# Substitutions in a minibinder against a putative pterin-4-alpha-carbinolamine dehydratase

The target was a putative bacterial pterin-4-alpha-carbinolamine dehydratase.

Target sequence: MIVALSQTEIQGKIRALSGWELTKSKAIQKKFTLSGFKDALTFVNQVGDLAEKFDHHPDIVINYNKVTLTLTTHSAGGLTAKDFDLATHVEKIGKAEDSQA

Starting binder sequence: GKKVEPFDMEAVSFADFAKKVKKNGLEDLLKVFGDEDIKPPKKEKDNMTVYIKPFRNGYAVLFMAYEGNNPYLKLKILKTLKEAIKAAQKLLQ

Here is the predicted structure of the unmutated complex.
Amino acid sequence: MIVALSQTEIQGKIRALSGWELTKSKAIQKKFTLSGFKDALTFVNQVGDLAEKFDHHPDIVINYNKVTLTLTTHSAGGLTAKDFDLATHVEKIGKAEDSQA
Amino acid sequence: GKKVEPFDMEAVSFADFAKKVKKNGLEDLLKVFGDEDIKPPKKEKDNMTVYIKPFRNGYAVLFMAYEGNNPYLKLKILKTLKEAIKAAQKLLQ
């Protein structure tokens, strides 16, 4: 059974992430601005692959070159470790791309 | 839980969206897409918005755009996230 994180745990996990904000709906959210529309679609596909791998699915909003991801665990009524784990892996998408030849 | 059937709604105005959703037996969708989600995008060049959200045991794709000065929506309901992302990409092209 997945258990919602305490406020202390949430604050610690948010500090470990760059640019994710806590929403009023007990979720974390970040807007990613890609260099162009094609890059935004590539990013969304990569997020989709991660969501399937971790069996945890974000809300996805696509506005041309901008992608907003919102993560929460509905069954727990709030944020869990799964939300932050997925967010951490999403952040690695950009870092891995930076290091590729 | 309640199983999703694929569904494809023709373009509809923002004013008519909720009524059409209810007519198609999809009223529970309005709990997934609140008033903050169902707003015309800002009227800027190439401004289109696609939402992908879990809905029942599948996914709802809500597309919002302008035809001239008239904002409109399209709704697609799909069984898998991969299908939802593909549908969103087609709508954005």

All structures and outcomes described here were computed, and none was measured experimentally.

## M48Y and I52L

In the starting binder, loop residue Met48 grazed target Ile62, Asn63 and Tyr64, while Ile52 in strand 2 packed against target Ile60 and hydrogen-bonded to it backbone to backbone. Together, M48Y and I52L left predicted binding essentially unchanged, so the start remained the working design. Tyr48 hydrogen-bonded to target Asn63 and Tyr64 and rested against the latter, whereas Leu52 kept the backbone bond but lost the packing. Gain and loss may have cancelled.

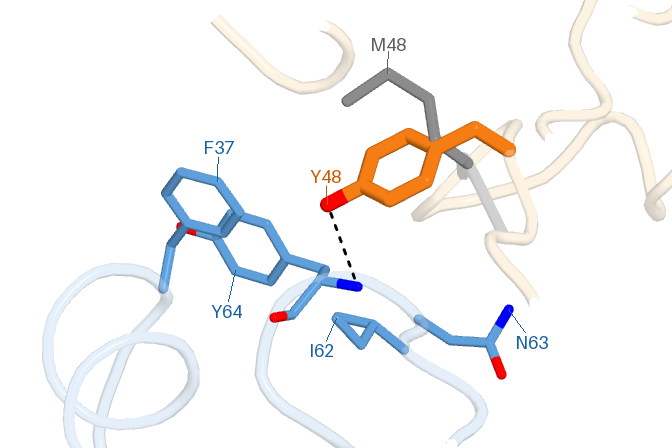
Binder substitution M48Y, with the old side chain in gray, the new one in orange, and target Phe37, Ile62, Asn63 and Tyr64 in blue. In every panel, a dashed line is a polar contact in that particular model; the discussion ignores those that don't recur across predictions.

## K82I and I85V

Both substitutions lay in binder helix 3, where Lys82 brushed target Glu52 and Ile85 sat against target Val44. The mutant was predicted to bind more weakly and was set aside. Ile82 reached target Gly48, Val85 met target Val44 and Asn45, and binder Leu81 gained packing, but binder Leu92 lost target Ile62. The helix may have settled less favorably despite its added contacts.

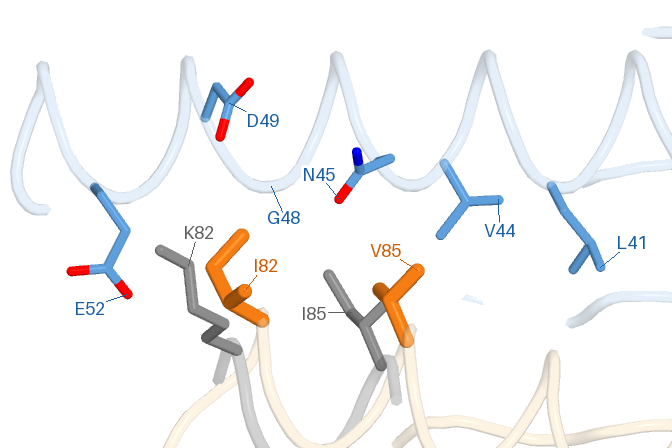
Binder substitutions I85V and K82I beside target Val44, Asn45, Gly48 and Glu52.

## V50S and K53Q

In binder strand 2, Val50 paired its backbone with that of target Ile62, and Lys53 lay against target Asp59. Introducing serine and glutamine was predicted to impair binding, and neither was kept. The pairing survived, and Gln53 added a hydrogen bond to Asp59. Possible costs were serine's lower preference for strands and the removal of a positive charge beside an acidic residue.

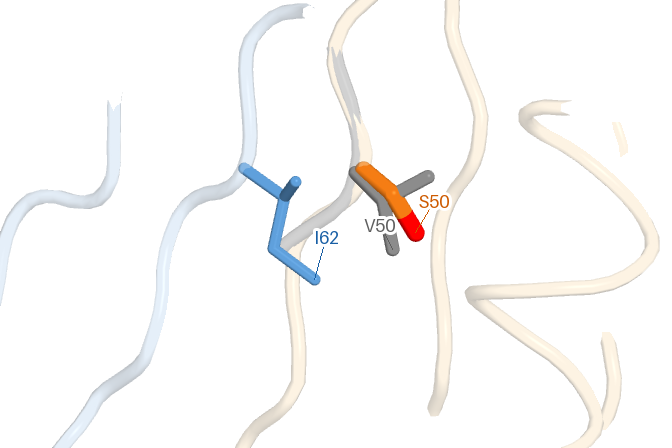
Binder substitution V50S beside target Ile62.

## D46S and Y51M

Binder loop residue Asp46 had only marginal contact with target Tyr64, and Tyr51 in strand 2 covered target Val61. With D46S and Y51M, the binder was predicted to bind far more tightly, and this mutant became the working design.

The Ser46 backbone hydrogen-bonded to target Asn63, and Met51 still covered Val61. The unchanged binder Glu44 now lay against Asn63 and formed salt bridges with target Lys31 and Lys66. A smaller residue in the loop or a more flexible one on the strand may have let the loop approach, but their contributions could not be separated.

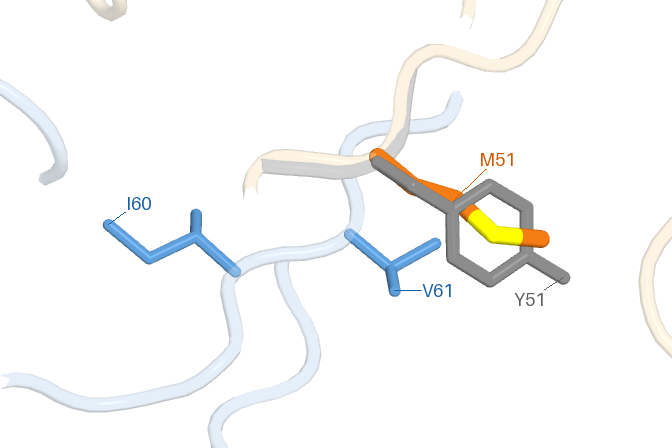
Binder substitution Y51M with target Ile60 and Val61.

## S46M, I52V and Q89S

The backbones of binder Ser46 and Ile52 bonded to target Asn63 and Ile60, respectively, while Gln89 in helix 3 leaned on target Leu41. Replacing all three was predicted to impair binding severely, and the mutant was dropped. Val52 and Ser89 preserved those contacts, but Met46 made no lasting one, and binder Glu44 lost its salt bridges. Release of the loop was a plausible cause.

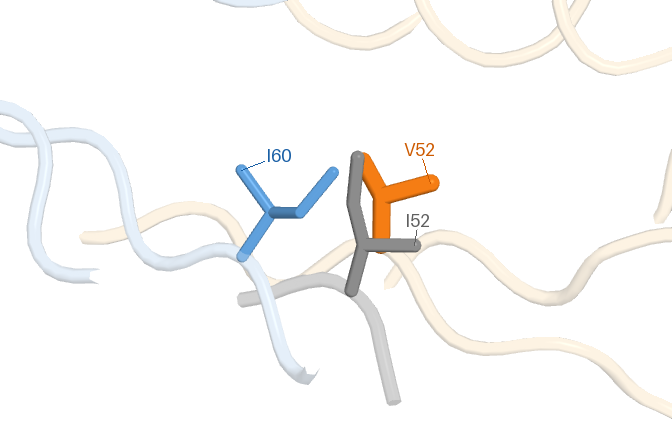
Binder substitution I52V next to target Ile60.

## T49Q, K53Y and P54L

Along binder strand 2, Thr49 hydrogen-bonded to target Asn63, Lys53 contacted target Asp59, and Pro54 skimmed target His57, Pro58 and Asp59. The triple mutant was predicted to bind much more weakly and was not retained. Gln49 and Tyr53 both met target Val61, and the Leu54 backbone bonded to Asp59. However, binder residues 49 and 46 no longer hydrogen-bonded to Asn63, a loss that may have outweighed the gains.

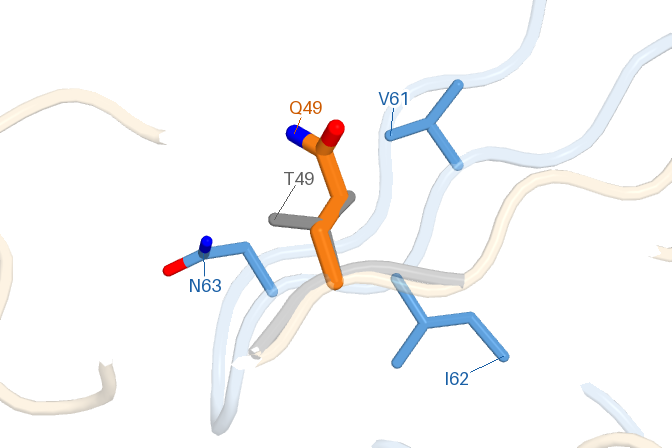
Binder substitution T49Q with target Val61, Ile62 and Asn63.

## E44G and V50R

Binder Glu44 formed salt bridges to target Lys31 and Lys66, and Val50 paired with target Ile62. Predicted binding weakened with glycine and arginine in their places, so the working design stood. Arg50 kept the pairing and reached target Phe37, but Gly44 disengaged, and binder Ser46 and Met48 lost their backbone bonds to target Asn63. Exchanging a carboxylate for flexible glycine probably loosened the loop.

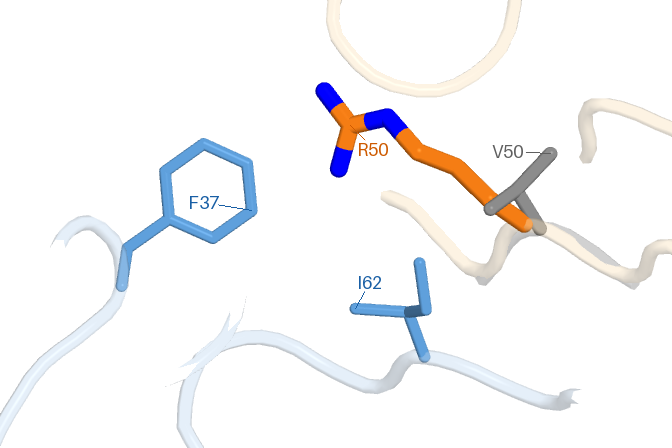
Binder substitution V50R near target Phe37 and Ile62.

## E44S, M48Q and Q89Y

This mutant replaced binder Glu44, the partner of the target lysines; Met48, whose backbone bonded to target Asn63; and Gln89, which touched target Leu41. It was predicted to bind more weakly and was discarded. Gln48 kept the backbone bond and Tyr89 spanned target Phe37 and Leu41, but Ser44 had no stable partner and binder Ser46 lost its bond to Asn63. The added aromatic packing apparently did not compensate for a less securely held loop.

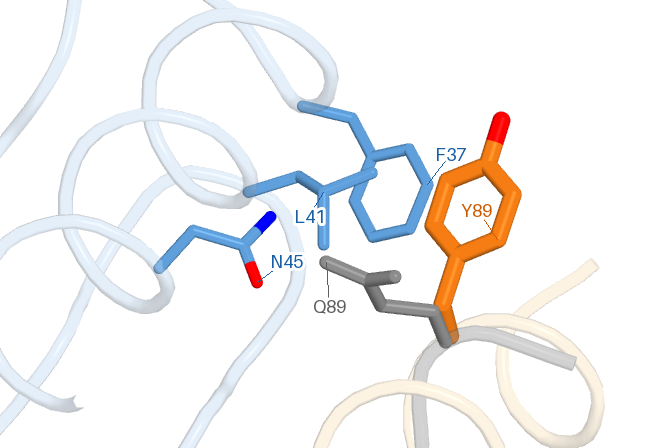
Binder substitution Q89Y with target Phe37, Leu41 and Asn45.

## T49F, M51L and I85Y

Binder Thr49 hydrogen-bonded to target Asn63, while Met51 and Ile85 rested on target Val61 and Val44, respectively. The three substitutions were predicted to impair binding greatly, and none was carried forward. Phe49 touched Asn63 without a hydrogen bond, Leu51 scarcely reached Val61, and Tyr85 spread over target Val44, Asn45 and Gly48. A poorer fit along the strand, or excess bulk between the helices, could have been responsible.

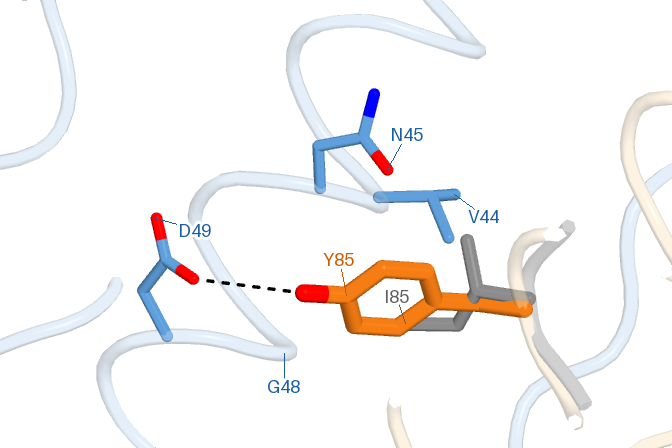
Binder substitution I85Y facing target Val44, Asn45, Gly48 and Asp49.

## S46E and Y59W

Binder Ser46 bonded through its backbone to target Asn63, and Tyr59 in strand 3 both packed against and hydrogen-bonded to target His57. The mutant carrying S46E and Y59W was predicted to bind more weakly and was set aside. Trp59, lacking the tyrosine hydroxyl, kept only the packing. Glu46 just brushed target Lys66, and binder Glu44 lost its salt bridges, so either site might have accounted for the decline.

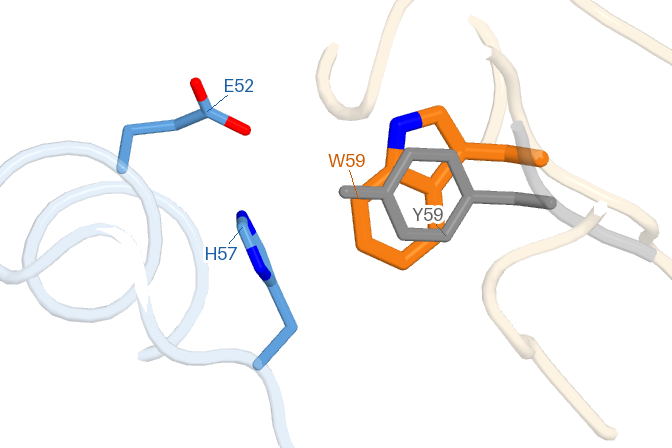
Binder substitution Y59W beside target Glu52 and His57.

## S46F, V50I and L81Y

Binder Ser46 and Val50 made backbone bonds to target Asn63 and Ile62, and Leu81 in helix 3 lay against target Gly48 and His57. Enlarging all three was predicted to impair binding, leaving the working design unchanged. Ile50 stayed paired, and Tyr81 packed broadly and hydrogen-bonded to the backbone of target Pro58. Phe46, however, only grazed target Tyr64, and binder Glu44 parted from target Asn63 and Lys66. Losses in the loop may have masked any benefit in the helix.

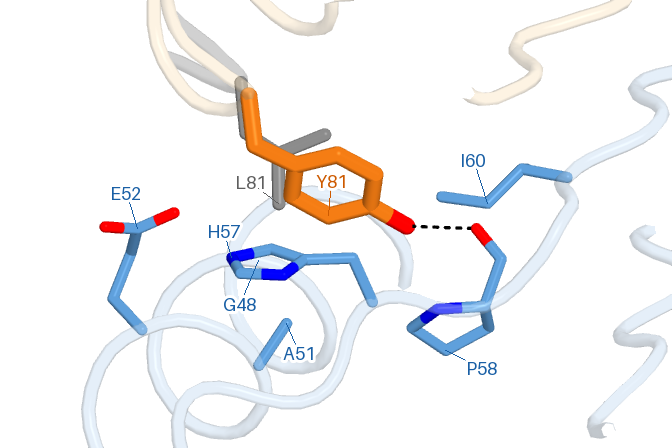
Binder substitution L81Y among target Gly48, Ala51, His57, Pro58 and Ile60.

## E44D and I85L

These conservative substitutions affected binder Glu44, bridged to target Lys31 and Lys66, and Ile85, seated on target Val44. Weaker binding was predicted, and the pair was not kept. Asp44 made no persistent contact, Leu85 hardly touched the target helix, and binder Ser46 and Leu81 lost their contacts with target Asn63 and His57, respectively. Side-chain length and branching seemed to matter even with charge and hydrophobicity preserved.

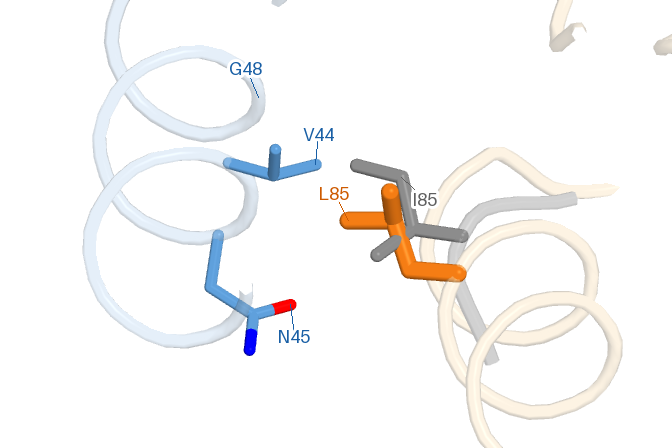
Binder substitution I85L opposite target Val44, Asn45 and Gly48.

## M9F, E44D and T49I

Met9 in binder strand 1 had no lasting target contact, whereas Glu44 engaged the target lysines and Thr49 hydrogen-bonded to target Asn63. The combined substitutions were predicted to impair binding and were dropped. Phe9 remained unengaged, Asp44 bridged only to target Lys66, and Ile49 merely packed against Asn63. Binder Ser46 and Met48 also lost their bonds to Asn63, suggesting that a salt bridge alone could not hold the loop in its earlier position.

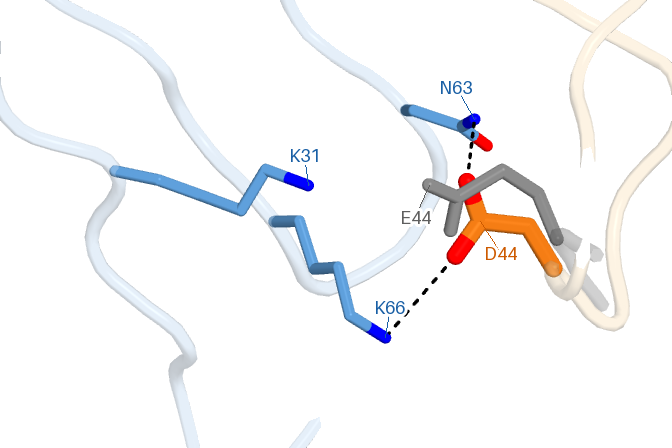
Binder substitution E44D with target Lys31, Asn63 and Lys66.

## E44K and Q89R

Positive charges replaced binder Glu44, which paired with target Lys31 and Lys66, and Gln89, which rested on target Leu41. This mutant was predicted to bind far more weakly and was rejected. Arg89 still touched Leu41, but Lys44 found no stable partner, and binder Ser46 lost its bond to target Asn63. Repulsion between the new lysine and the target's lysines probably contributed.

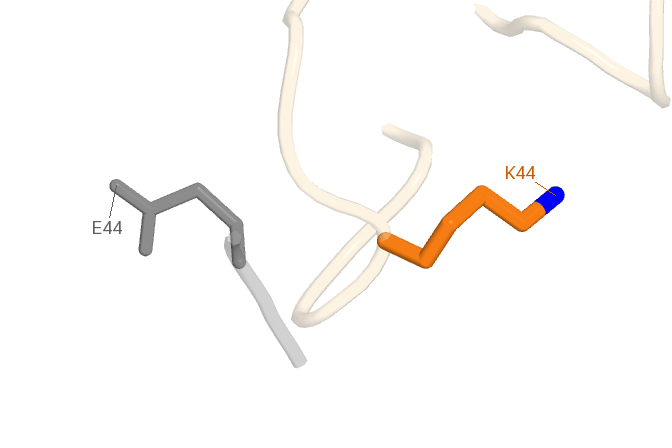
Binder substitution E44K, with the old binder superimposed on the new pose and no target residue near enough to be drawn.

## M51L and L92E

Binder Met51 covered target Val61, and Leu92, at the end of helix 3, nestled against target Phe37 and Ile62. Together, M51L and L92E were predicted to impair binding sharply, so neither was adopted. Leu51 maintained its contact, but Glu92 retained only Phe37, and binder Glu44 lost its salt bridges. A carboxylate was probably costly on this hydrophobic patch, although M51L, present in both this and an earlier much weaker prediction, may have shared the blame.

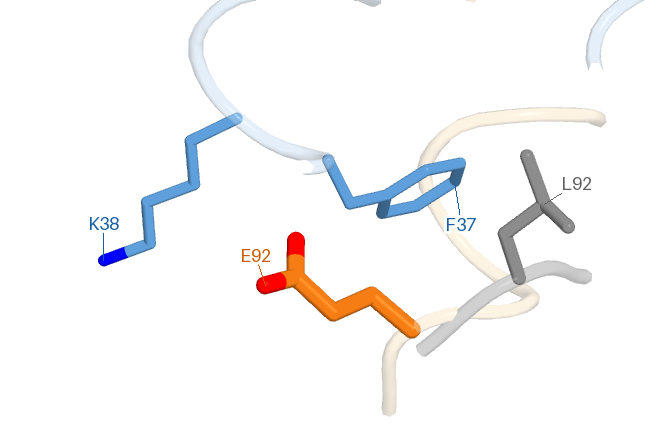
Binder substitution L92E near target Phe37 and Lys38, with the old binder superimposed on the new pose.

## K45D and V50A

Binder loop residue Lys45 had no persistent target contact, and Val50 paired with the backbone of target Ile62. The mutant was predicted to bind more tightly and became the working design.

Asp45 lay against target Asn63 and formed a salt bridge with target Lys66, while binder Glu44 gave up its contacts. Ala50 preserved the strand pairing. Elsewhere, binder Ser46 and Gln93 met target Tyr64 and Phe37, respectively, and binder Gln89 hydrogen-bonded to target Asn45. Turning a base into an acid likely suited this positively charged region, though V50A may also have contributed.

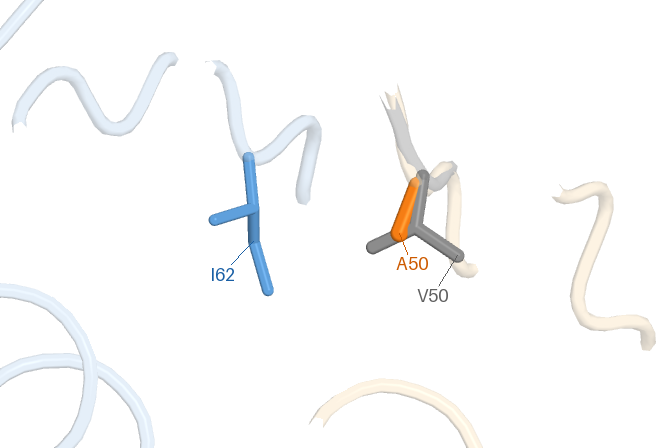
Binder substitution V50A beside target Ile62.

## S46E, M48K and L81Q

In the new working design, Ser46 rested on target Tyr64, Met48 skimmed target Ile62 and Asn63, and Leu81 contacted target His57. The three substitutions were predicted to improve binding, and all were carried forward.

Glu46 and Lys48 made much the same contacts as their predecessors. Gln81 stayed against His57 and added a hydrogen bond to the backbone of target Pro58, while binder Ile85 gained packing with target Ile60. An amide able to satisfy an exposed backbone group offered a plausible explanation, but L81Q was not tested alone.

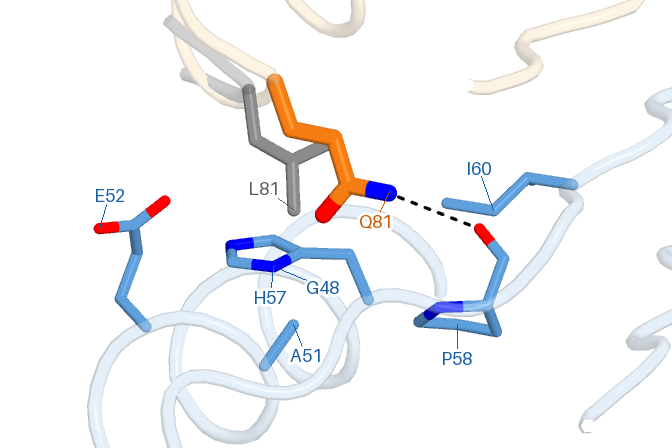
Binder substitution L81Q among target Gly48, Glu52, His57, Pro58 and Ile60.

## E46P and Q81I

Binder Glu46 lay against target Tyr64, and Gln81 engaged target His57 and the Pro58 backbone. With proline and isoleucine at these positions, the binder was predicted to bind more weakly, and the working design was retained. Pro46 still touched Tyr64, but Ile81, whose side chain cannot hydrogen-bond, moved to target Gly48 and Glu52. Binder Asp45 also lost target Asn63 and Lys66, perhaps because the adjacent proline constrained the loop.

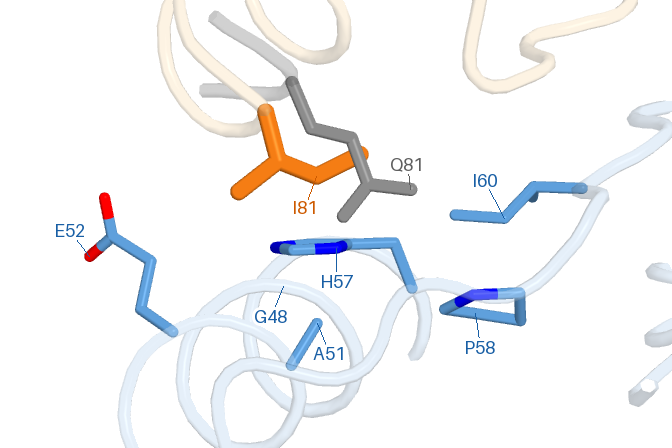
Binder substitution Q81I among target Gly48, Glu52, His57, Pro58 and Ile60.

## K45D, D46E, M48K, V50A, Y51M and L81Q combined

The best design overall differed from the start by these six substitutions. It was predicted to bind far more tightly than the starting binder, and its interface was modelled with confidence.

Final binder sequence: GKKVEPFDMEAVSFADFAKKVKKNGLEDLLKVFGDEDIKPPKKEDENKTAMIKPFRNGYAVLFMAYEGNNPYLKLKILKTQKEAIKAAQKLLQ

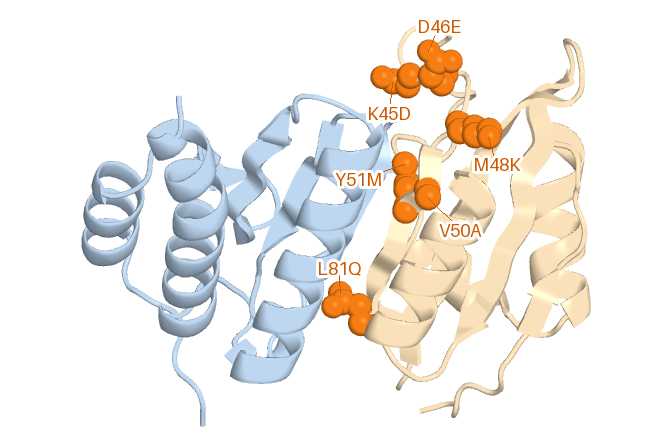
The whole final complex, with the target in pale blue, the binder in pale orange, and side chains that differ from the start as orange spheres.

The predictions favored a binder that paired a strand with the target's strand, through backbone bonds from binder positions 50 and 52 to target Ile62 and Ile60. Alanine sufficed at 50, while isoleucine at 52 added packing. Nearby, the preferred binder residues were Thr49, hydrogen-bonding to target Asn63; flexible, hydrophobic Met51 over target Val61; Lys53 beside target Asp59; and Tyr59, offering a ring and a hydroxyl to target His57.

In the binder loop, the predictions favored an acid within reach of target Lys66, supplied first by Glu44 and finally by Asp45. Position 46 appeared to depend on context, since glutamate there accompanied both a predicted loss and a predicted gain. Along binder helix 3, the favored arrangement placed glutamines at 81 and 89 to hydrogen-bond with target Pro58 and Asn45, and aliphatic residues at 85 and 92: isoleucine against target Val44 and Ile60, and leucine against target Phe37 and Ile62.

Because every mutant combined substitutions, preferences at single positions remained inferences. Within that limit, the predictions argued against removing or reversing the loop's interacting negative charge, giving up the hydrogen bond of binder Thr49, reshaping binder Ile85, or placing an acid at binder position 92. Extra contacts from bulky side chains did not improve predicted binding when the loop's polar contacts were lost along the way.